# An antibody Fv at the surface of Sinorhizobium fredii y4dJ

The binder, an antibody Fv, covered a patch of helices and connecting loops on y4dJ, an uncharacterized HTH-type transcriptional regulator from Sinorhizobium fredii. This surface mixed charged side chains with exposed hydrophobic ones.

Target sequence: MDMRKLVGSNFARLRREKGLTQEEVEARSGFSQQYLSSLERGRRNPTVITLYELAQALGVSHVELVTPTDETPFGTR

Starting design: VH: QVQLQESGPGLVKPSQTLSLTCSFSGFSLSSYIYSAGWIRQPSGKGLEWLAYIGISGRTHYNPSLKSRLTISKDTSKNQVSLKITSVTAADTAVYFCARVNRGVFDYWGQGTLVTVSS VL: DIQMTQSTSSLSASVGDRVTITCRASQRINKFLAWYQQKPGKAVKLLIYYADKLHSGVPSRFSGSGSGTDYTLTISSLQQEDFATYFCQQDLPLPWTFGQGTKLEIK

The two are predicted to dock like this:
């Protein structure tokens, strides 16, 4: 399990469920759209504190960012 | 239980710097109070958000007061502070501190009146 | 900046009444809206967050609803302690902004 891809996909899903664009997340939190795009693609490894701040930016629990969901099996896309 | 108390000067002269402190009790700032902010209310008027400081120390300011504001925290003292430079009569208001939780202010202090007068 | 408009500045009602207070955002805020109660000399209280979520310790007679730009706070059976000023706040983009308030007065 790649935790960076798990967190990234959860962030993208939760952001869309809240009806937020990456621009709106930047506007409410200060995380740049470039950072958020990299995060959602699984290219960022946030600290525990940054993970919590990312959850606060979406108005969700940080537990939701690390919880596995309907994950695609490794090696398929 | 979470409680917030503002402390300020009461009276400030124009062009001076207004300094405010918010003390938290019931929780340590390093344990449970991760984000805090400041809101003000001029007499008989609405609420205006001023600033907040996040868990990591990241700061956010209302652009209407932008370079005049400085928010900081001291986790060892369980305090958050706000400074407003170059004050005018327009800065006369009740100043509240509040805990920020997911973009909302879930606990507020009772407010402290600051009057800017010659 | 998003402007928050509470079209009614003052509202008169009696104990036991059902009261509805409205709030409109100048652009969509996708339920990123909170309601607050303010009484003179007392700390402001959070009532509702995310448009319809009741804050801990708030009586169940308070409820919120709405989506997009139009939101309401409802008090199902007004109590004596509910006479206060009510503010909405959007918490989507910074700067976070408040409505001008609706004062609920005894009839």
């Amino acid at each position: 399990m790649d935790m960076r891809k798990l967190v990234g996909s959860n962030f993208a899903r939760l952001r869309r469920e809240k009806g937020l664009t990456q621009e709106e997340v930047e506007a409410r939190s200060g995380f740049s759209q470039q950072y958020l795009s990299s995060l959602e693609r699984g290219r960022r490894n946030p600290t525990v504190i940054t993970l919590y701040e990312l959850a606060q930016a979406l108005g969700v629990s940080h537990v939701e960012l690390v919880t596995p969901t309907d994950e695609t099996p490794f090696g398929t896309r | 239980q979470v409680q917030l108390q503002e402390s300020g000067p009461g009276l400030v002269k124009p062009s001076q710097t207004l300094s405010l402190t918010c003390s938290f009790s019931g929780f340590s700032l390093s344990s449970y109070i991760y984000s805090a902010g400041w809101i003000r209310q001029p007499s008989g008027k609405g609420l205006e958000w001023l600033a907040y400081i996040g868990i990591s120390g990241r700061t956010h300011y209302n652009p209407s007061l932008k370079s005049r504001l400085t928010i900081s925290k001291d986790t060892s003292k369980n305090q958050v502070s706000l400074k407003i430079t170059s004050v005018t009569a327009a800065d006369t208001a009740v100043y509240f501190c509040a805990r920020v939780n997911r973009g909302v202010f879930d606990y507020w202090g009772q407010g402290t009146l600051v009057t800017v007068s010659s | 900046d998003i402007q928050m408009t509470q079209s009614t500045s003052s509202l008169s009602a009696s104990v036991g009444d059902r009261v509805t207070i409205t709030c409109r955002a100048s652009q969509r805020i996708n339920k990123f809206l909170a309601w607050y109660q303010q009484k003179p000399g007392k700390a402001v209280k959070l009532l509702i967050y995310y448009a319809d979520k009741l804050h801990s310790g708030v009586p169940s007679r308070f409820s919120g609803s709405g989506s997009g730009t139009d939101y309401t706070l409802t008090i199902s059976s007004l109590q004596q302690e509910d006479f206060a000023t009510y503010f909405c706040q959007q918490d989507l983009p910074l700067p976070w902004t408040f409505g001008q308030g609706t004062k609920l007065e005894i009839k």

The light chain lay over target Lys18, Leu20, Glu24 and Arg28, and the heavy chain over target Ile49, Tyr52, Glu53 and Gln56. All structures and binding changes described here were computed, not measured.

Numbering is sequential along each chain. Binder residues are marked heavy or light, and all others belong to the target. Each round made replacements in the parent, the best design up to that point.

## CDR-L3 and the heavy-chain loops

In round 1, the predicted binding outcome for light L92M, compared with the parent, was a wash. Leucine had rested against Glu24, and methionine reached Leu20 as well. Elsewhere, heavy Ile55 lost contact with Ile49 and light Tyr50 with Lys18, which may have offset the added packing. The parent was retained.

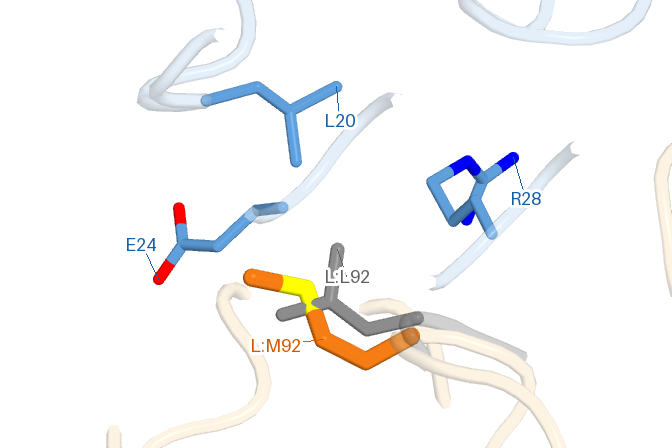
Light L92M beside target Leu20, Glu24 and Arg28, with the old side chain in gray, the new one in orange and target residues in blue. Each close-up shows one of several predicted models, with close polar atoms joined by dashes; the text goes by what most predictions agree on, which may be fewer bonds.

Where heavy I55W was made, in round 2, predicted affinity fell sharply. Isoleucine in CDR-H2 had fitted against Ile49, Tyr52 and Glu53, whereas the variant could not be placed reliably. The much larger indole may not have fitted against this helix, and the replacement was dropped.

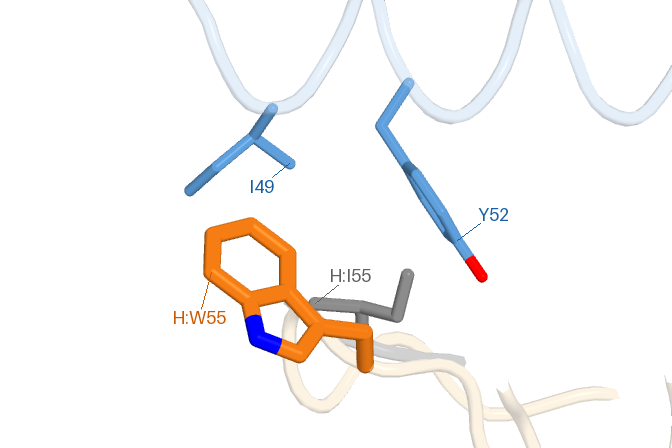
Heavy I55W near target Ile49 and Tyr52, with the old binder laid onto the new pose.

Round 3 assessed heavy R102N, and the computed verdict was detrimental. The CDR-H3 arginine had hydrogen-bonded to Gln56 and lain along Gln56, Gly59, Val60 and Ser61. The discarded variant gave no trustworthy structure, but asparagine was probably too short to span that stretch.

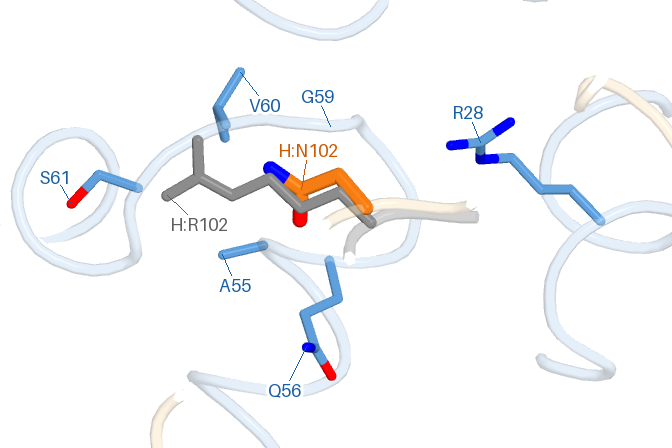
Heavy R102N with target Gln56, Gly59, Val60 and Ser61.

Round 4 introduced heavy G103N; relative to the parent, predicted binding improved. Glycine had only grazed target Arg28, and asparagine also brushed Gln56 and Ala57. Heavy Asn101 gained a hydrogen bond to Gln56, while heavy Arg102 stopped packing against it. With so little direct contact, the benefit may have come from restraining or reshaping CDR-H3. This variant became the parent.

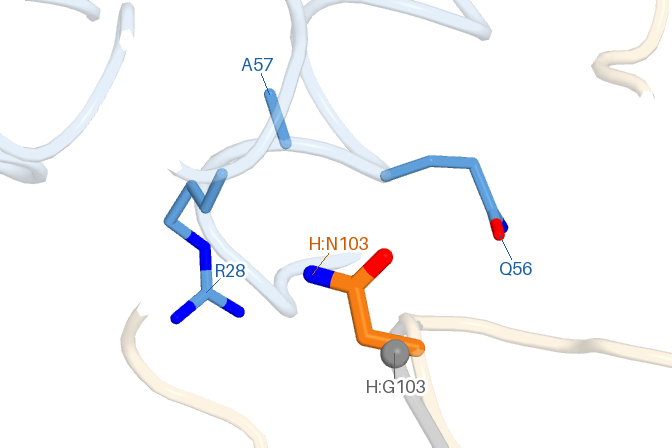
Heavy G103N with target Arg28, Gln56 and Ala57.

## The light-chain loops and CDR-H3

In round 5, the light F32Q + light L94W variant's predicted engagement with the target faded markedly. The CDR-L1 phenylalanine had lain against Lys18, Leu20 and Arg28 of the target, and the CDR-L3 leucine against the same arginine. No dependable pose emerged, and the parent stood. Loss of the phenyl ring was a plausible cause, but so was the bulk of tryptophan.

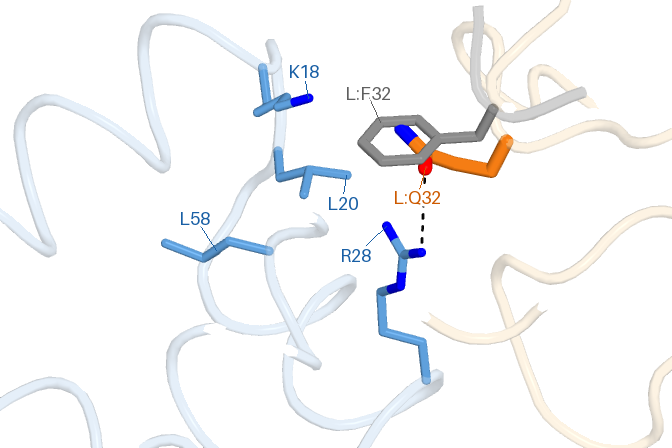
Light F32Q with target Lys18, Leu20, Arg28 and Leu58.

The computed outcome for heavy R102L + light F32Q in round 6 was a large loss against the parent. Heavy Arg102 had contacted Gly59 and Val60 and bonded to Gln56 through its backbone, so the pair disturbed packing by both chains. The variant could not be positioned with confidence and was rejected. Light F32Q was common to this loss and the previous one, but was never tested alone.

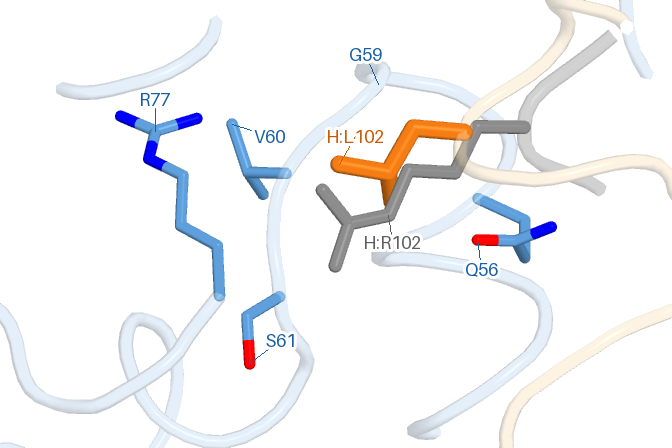
Heavy R102L with target Gln56, Gly59, Val60 and Ser61.

With heavy N101L, in round 7, modelled affinity climbed slightly. Asparagine's hydrogen bond to Gln56 disappeared, and leucine only skimmed Tyr52 and Gln56, so the contacts did not explain the gain. A nonpolar side chain may have been cheaper to shield from water. The replacement was carried forward.

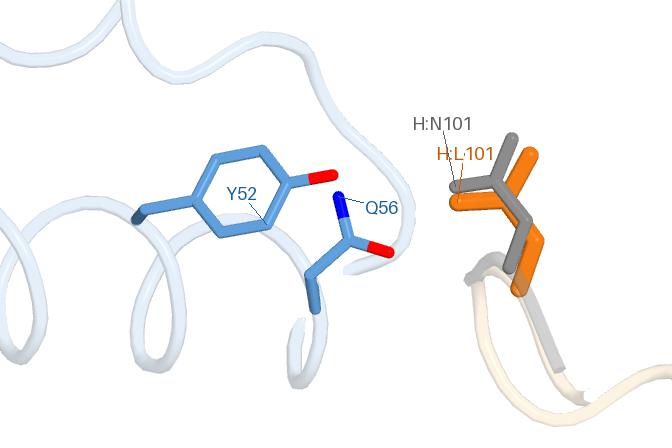
Heavy N101L with target Tyr52 and Gln56.

## Around target Glu53, Arg28 and Lys18

Round 8 tested heavy S56K + light D91G, and the predicted effect was detrimental. The CDR-H2 serine had hydrogen-bonded to Glu53 through both backbone and side chain. Lysine instead formed a salt bridge with Glu53, bonded to Thr50 and lay against Ile49. In CDR-L3, glycine kept the backbone bond to target Arg28 but lacked aspartate's salt bridge. New hydrogen bonds elsewhere apparently did not compensate, and the pair was dropped.

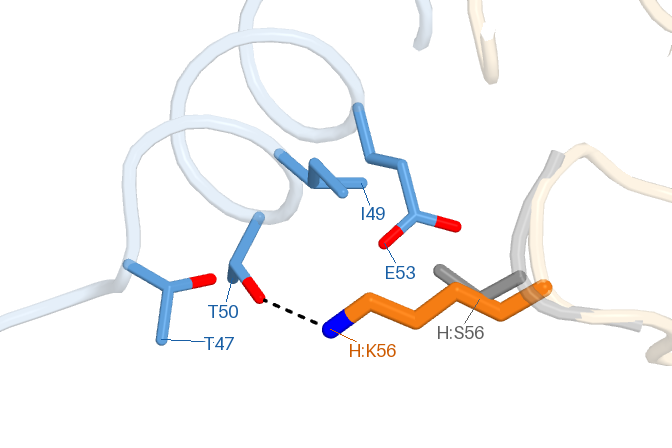
Heavy S56K with target Thr47, Ile49, Thr50 and Glu53.

Round 9 brought light Y50Q; against the parent, computed binding deteriorated slightly. The CDR-L2 tyrosine had leaned on Lys18, whereas glutamine hydrogen-bonded to that lysine and to the Gly59 backbone. Polar bonds compete with water and may have been worth less than the ring's packing, although contacts also shifted around Ile49 and Ala27. Tyrosine was kept.

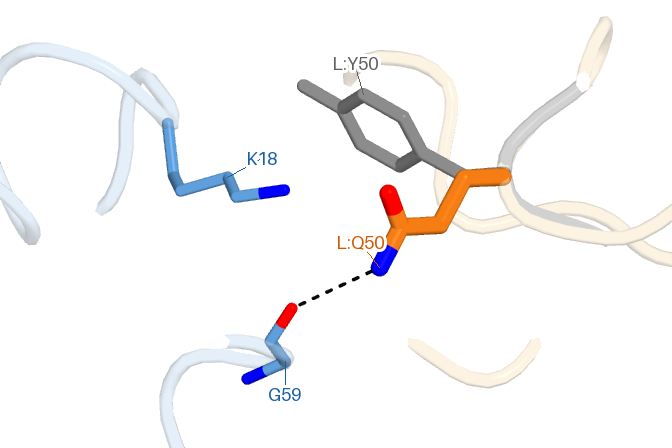
Light Y50Q with target Lys18 and Gly59.

In round 10, the light N30S + light L94Y variant's engagement was predicted to remain steady. Serine gave up asparagine's hydrogen bond to the Gly19 backbone, but light Arg28 acquired one, perhaps in compensation. Tyrosine reproduced leucine's backbone pairing with Ala27 and its packing against target Arg28. The parent was unchanged.

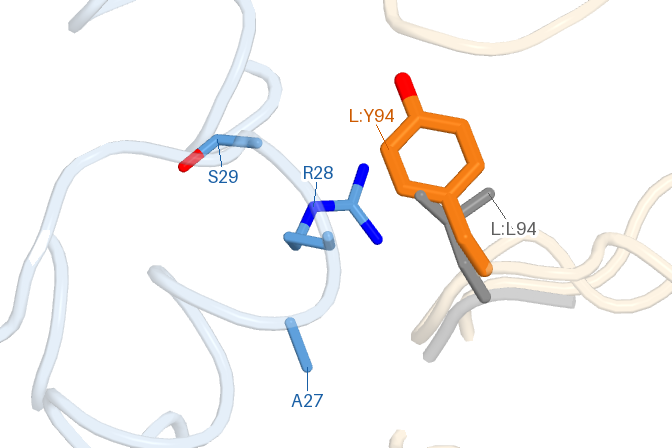
Light L94Y with target Ala27, Arg28 and Ser29.

For light F32W in round 11, the predicted outcome relative to the parent was a loss. Tryptophan kept the contacts with target Lys18, Leu20 and Arg28 and extended to Gly59. The heavy chain gained bonds to Tyr52 and Val60, but heavy Tyr32 left Ile49, and heavy Ile55 and Ser56 lost contacts with Glu53. The larger ring may have shifted the whole Fv, and it was not adopted.

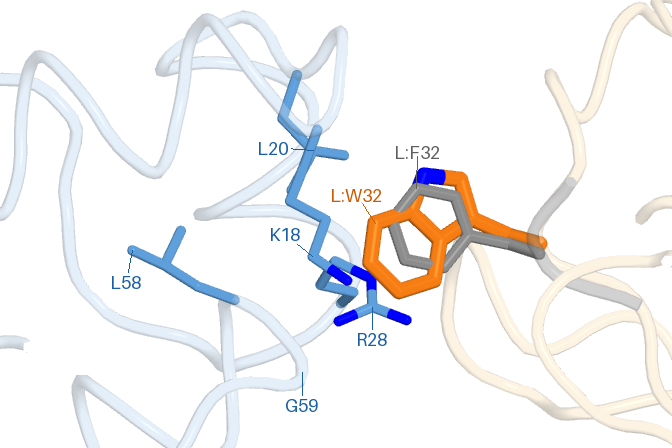
Light F32W with target Lys18, Leu20, Arg28, Leu58 and Gly59.

Where heavy S56K was made alone, in round 12, predicted affinity was preserved. Lysine again exchanged serine's hydrogen bonds for a salt bridge to Glu53, a bond to Thr50 and packing against Ile49 and Glu53. This apparently even trade left the parent in place and pointed to light D91G as the likely liability in round 8.

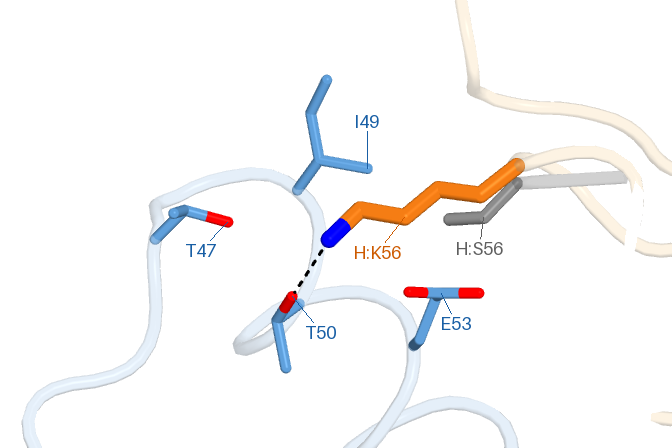
Heavy S56K beside target Thr47, Ile49, Thr50 and Glu53.

Round 13 examined heavy I33F + light F32Y, and the computed verdict was unfavorable. In CDR-H1, isoleucine had packed against Tyr52 and bonded to it through the backbone, whereas phenylalanine met Ile49 instead. Light Tyr32 retained the ring contacts and added a hydrogen bond to the Leu58 backbone. Either losing Tyr52 or burying a hydroxyl could have been costly, and neither replacement was kept.

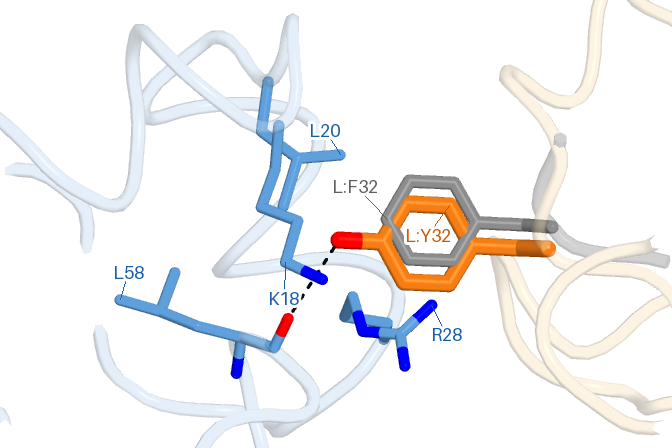
Light F32Y with target Lys18, Leu20, Arg28 and Leu58.

## The target segment from Glu24 to Phe31

Round 14 introduced light L92F; relative to the parent, predicted binding deteriorated. Phenylalanine kept leucine's backbone bond to target Arg28 and added packing against Leu20 and Glu24. However, light Asp91 lost its salt bridge to that arginine, and heavy Arg102 left Gly59. The ring may have disturbed the adjacent charge pair, and leucine stayed.

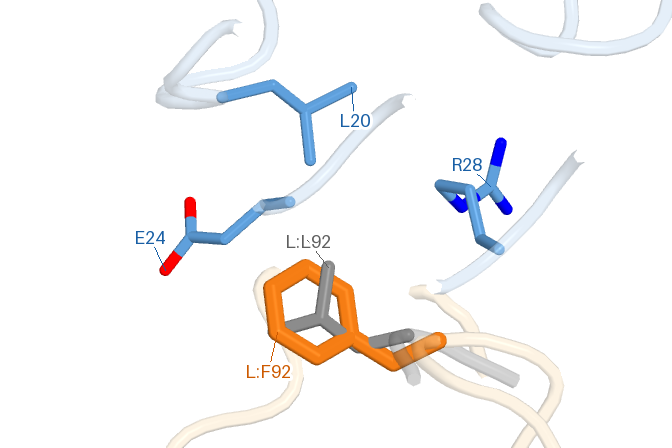
Light L92F with target Leu20, Glu24 and Arg28.

In round 15, the light D91A variant's modelled engagement with the target faded. Like glycine, alanine preserved the backbone bond to target Arg28 but could not pair with its charge. Heavy-chain contacts also rearranged around Ile49, Tyr52 and Glu53. Together with rounds 8 and 14, this suggested that the salt bridge mattered, and aspartate was retained.

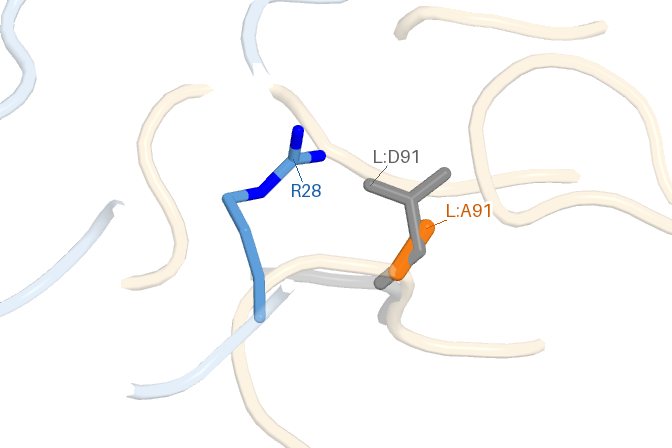
Light D91A with target Arg28.

The predicted outcome for heavy R58W + light L94E in round 16 was a slight gain over the parent. The CDR-H2 arginine had only brushed Ser29, Gly30, Phe31 and Glu53, and tryptophan grazed Gly30 alone. Glutamate kept the backbone pairing with Ala27 but lost leucine's packing against target Arg28, whose backbone gained a hydrogen bond from heavy Asn103. That bond may have helped, but neither replacement could be credited separately. Both were adopted.

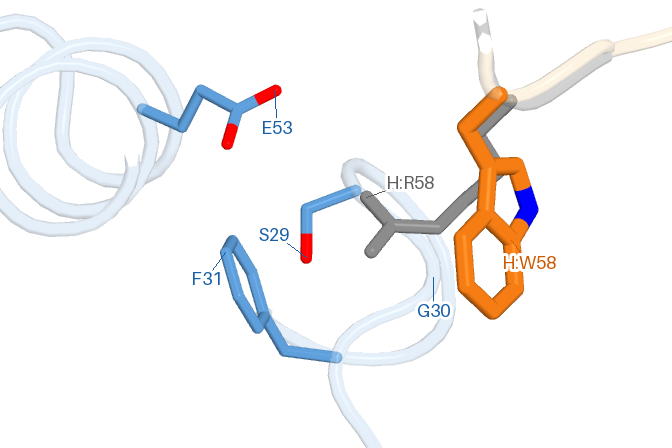
Heavy R58W with target Ser29, Gly30, Phe31 and Glu53.

## The interface as a whole

The best design carried heavy R58W + heavy N101L + heavy G103N + light L94E. It was predicted to bind far better than the starting Fv, with moderate confidence in the modelled interface.

Final design: VH: QVQLQESGPGLVKPSQTLSLTCSFSGFSLSSYIYSAGWIRQPSGKGLEWLAYIGISGWTHYNPSLKSRLTISKDTSKNQVSLKITSVTAADTAVYFCARVLRNVFDYWGQGTLVTVSS VL: DIQMTQSTSSLSASVGDRVTITCRASQRINKFLAWYQQKPGKAVKLLIYYADKLHSGVPSRFSGSGSGTDYTLTISSLQQEDFATYFCQQDLPEPWTFGQGTKLEIK

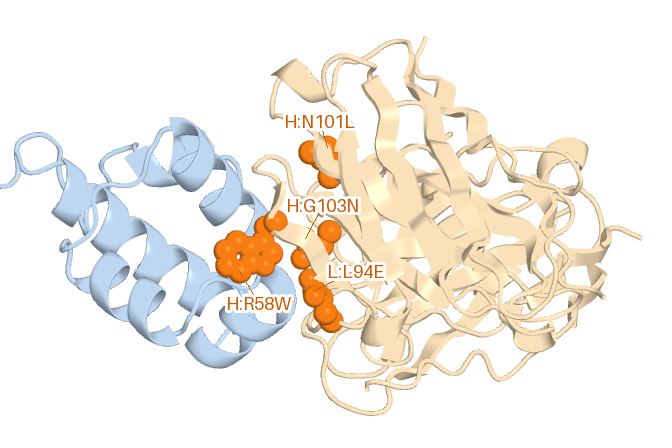
The final complex, with the target in pale blue, the binder in pale orange and side chains that differ from the start as orange spheres.

On the light chain, the predictions favored an acidic Asp91 paired with target Arg28, a Phe32 ring against target Lys18, Leu20 and Arg28 and, more weakly, an aromatic Tyr50 against target Lys18. On the heavy chain, they favored a compact hydrophobic Ile55 against target Tyr52 and Glu53 and a long Arg102 reaching target Gln56 and Gly59.

The predicted gains came mainly from the CDR-H3 positions flanking that arginine, with asparagine at heavy 103 and leucine at heavy 101. Heavy 56 accepted serine or lysine, and light 94, which bonded through its backbone, accommodated tyrosine or glutamate in paired replacements. The predictions argued against stripping the charge from light 91, shortening heavy 102, or adding aromatic bulk at heavy 55, light 32 or light 92, even where the larger side chain made new contacts.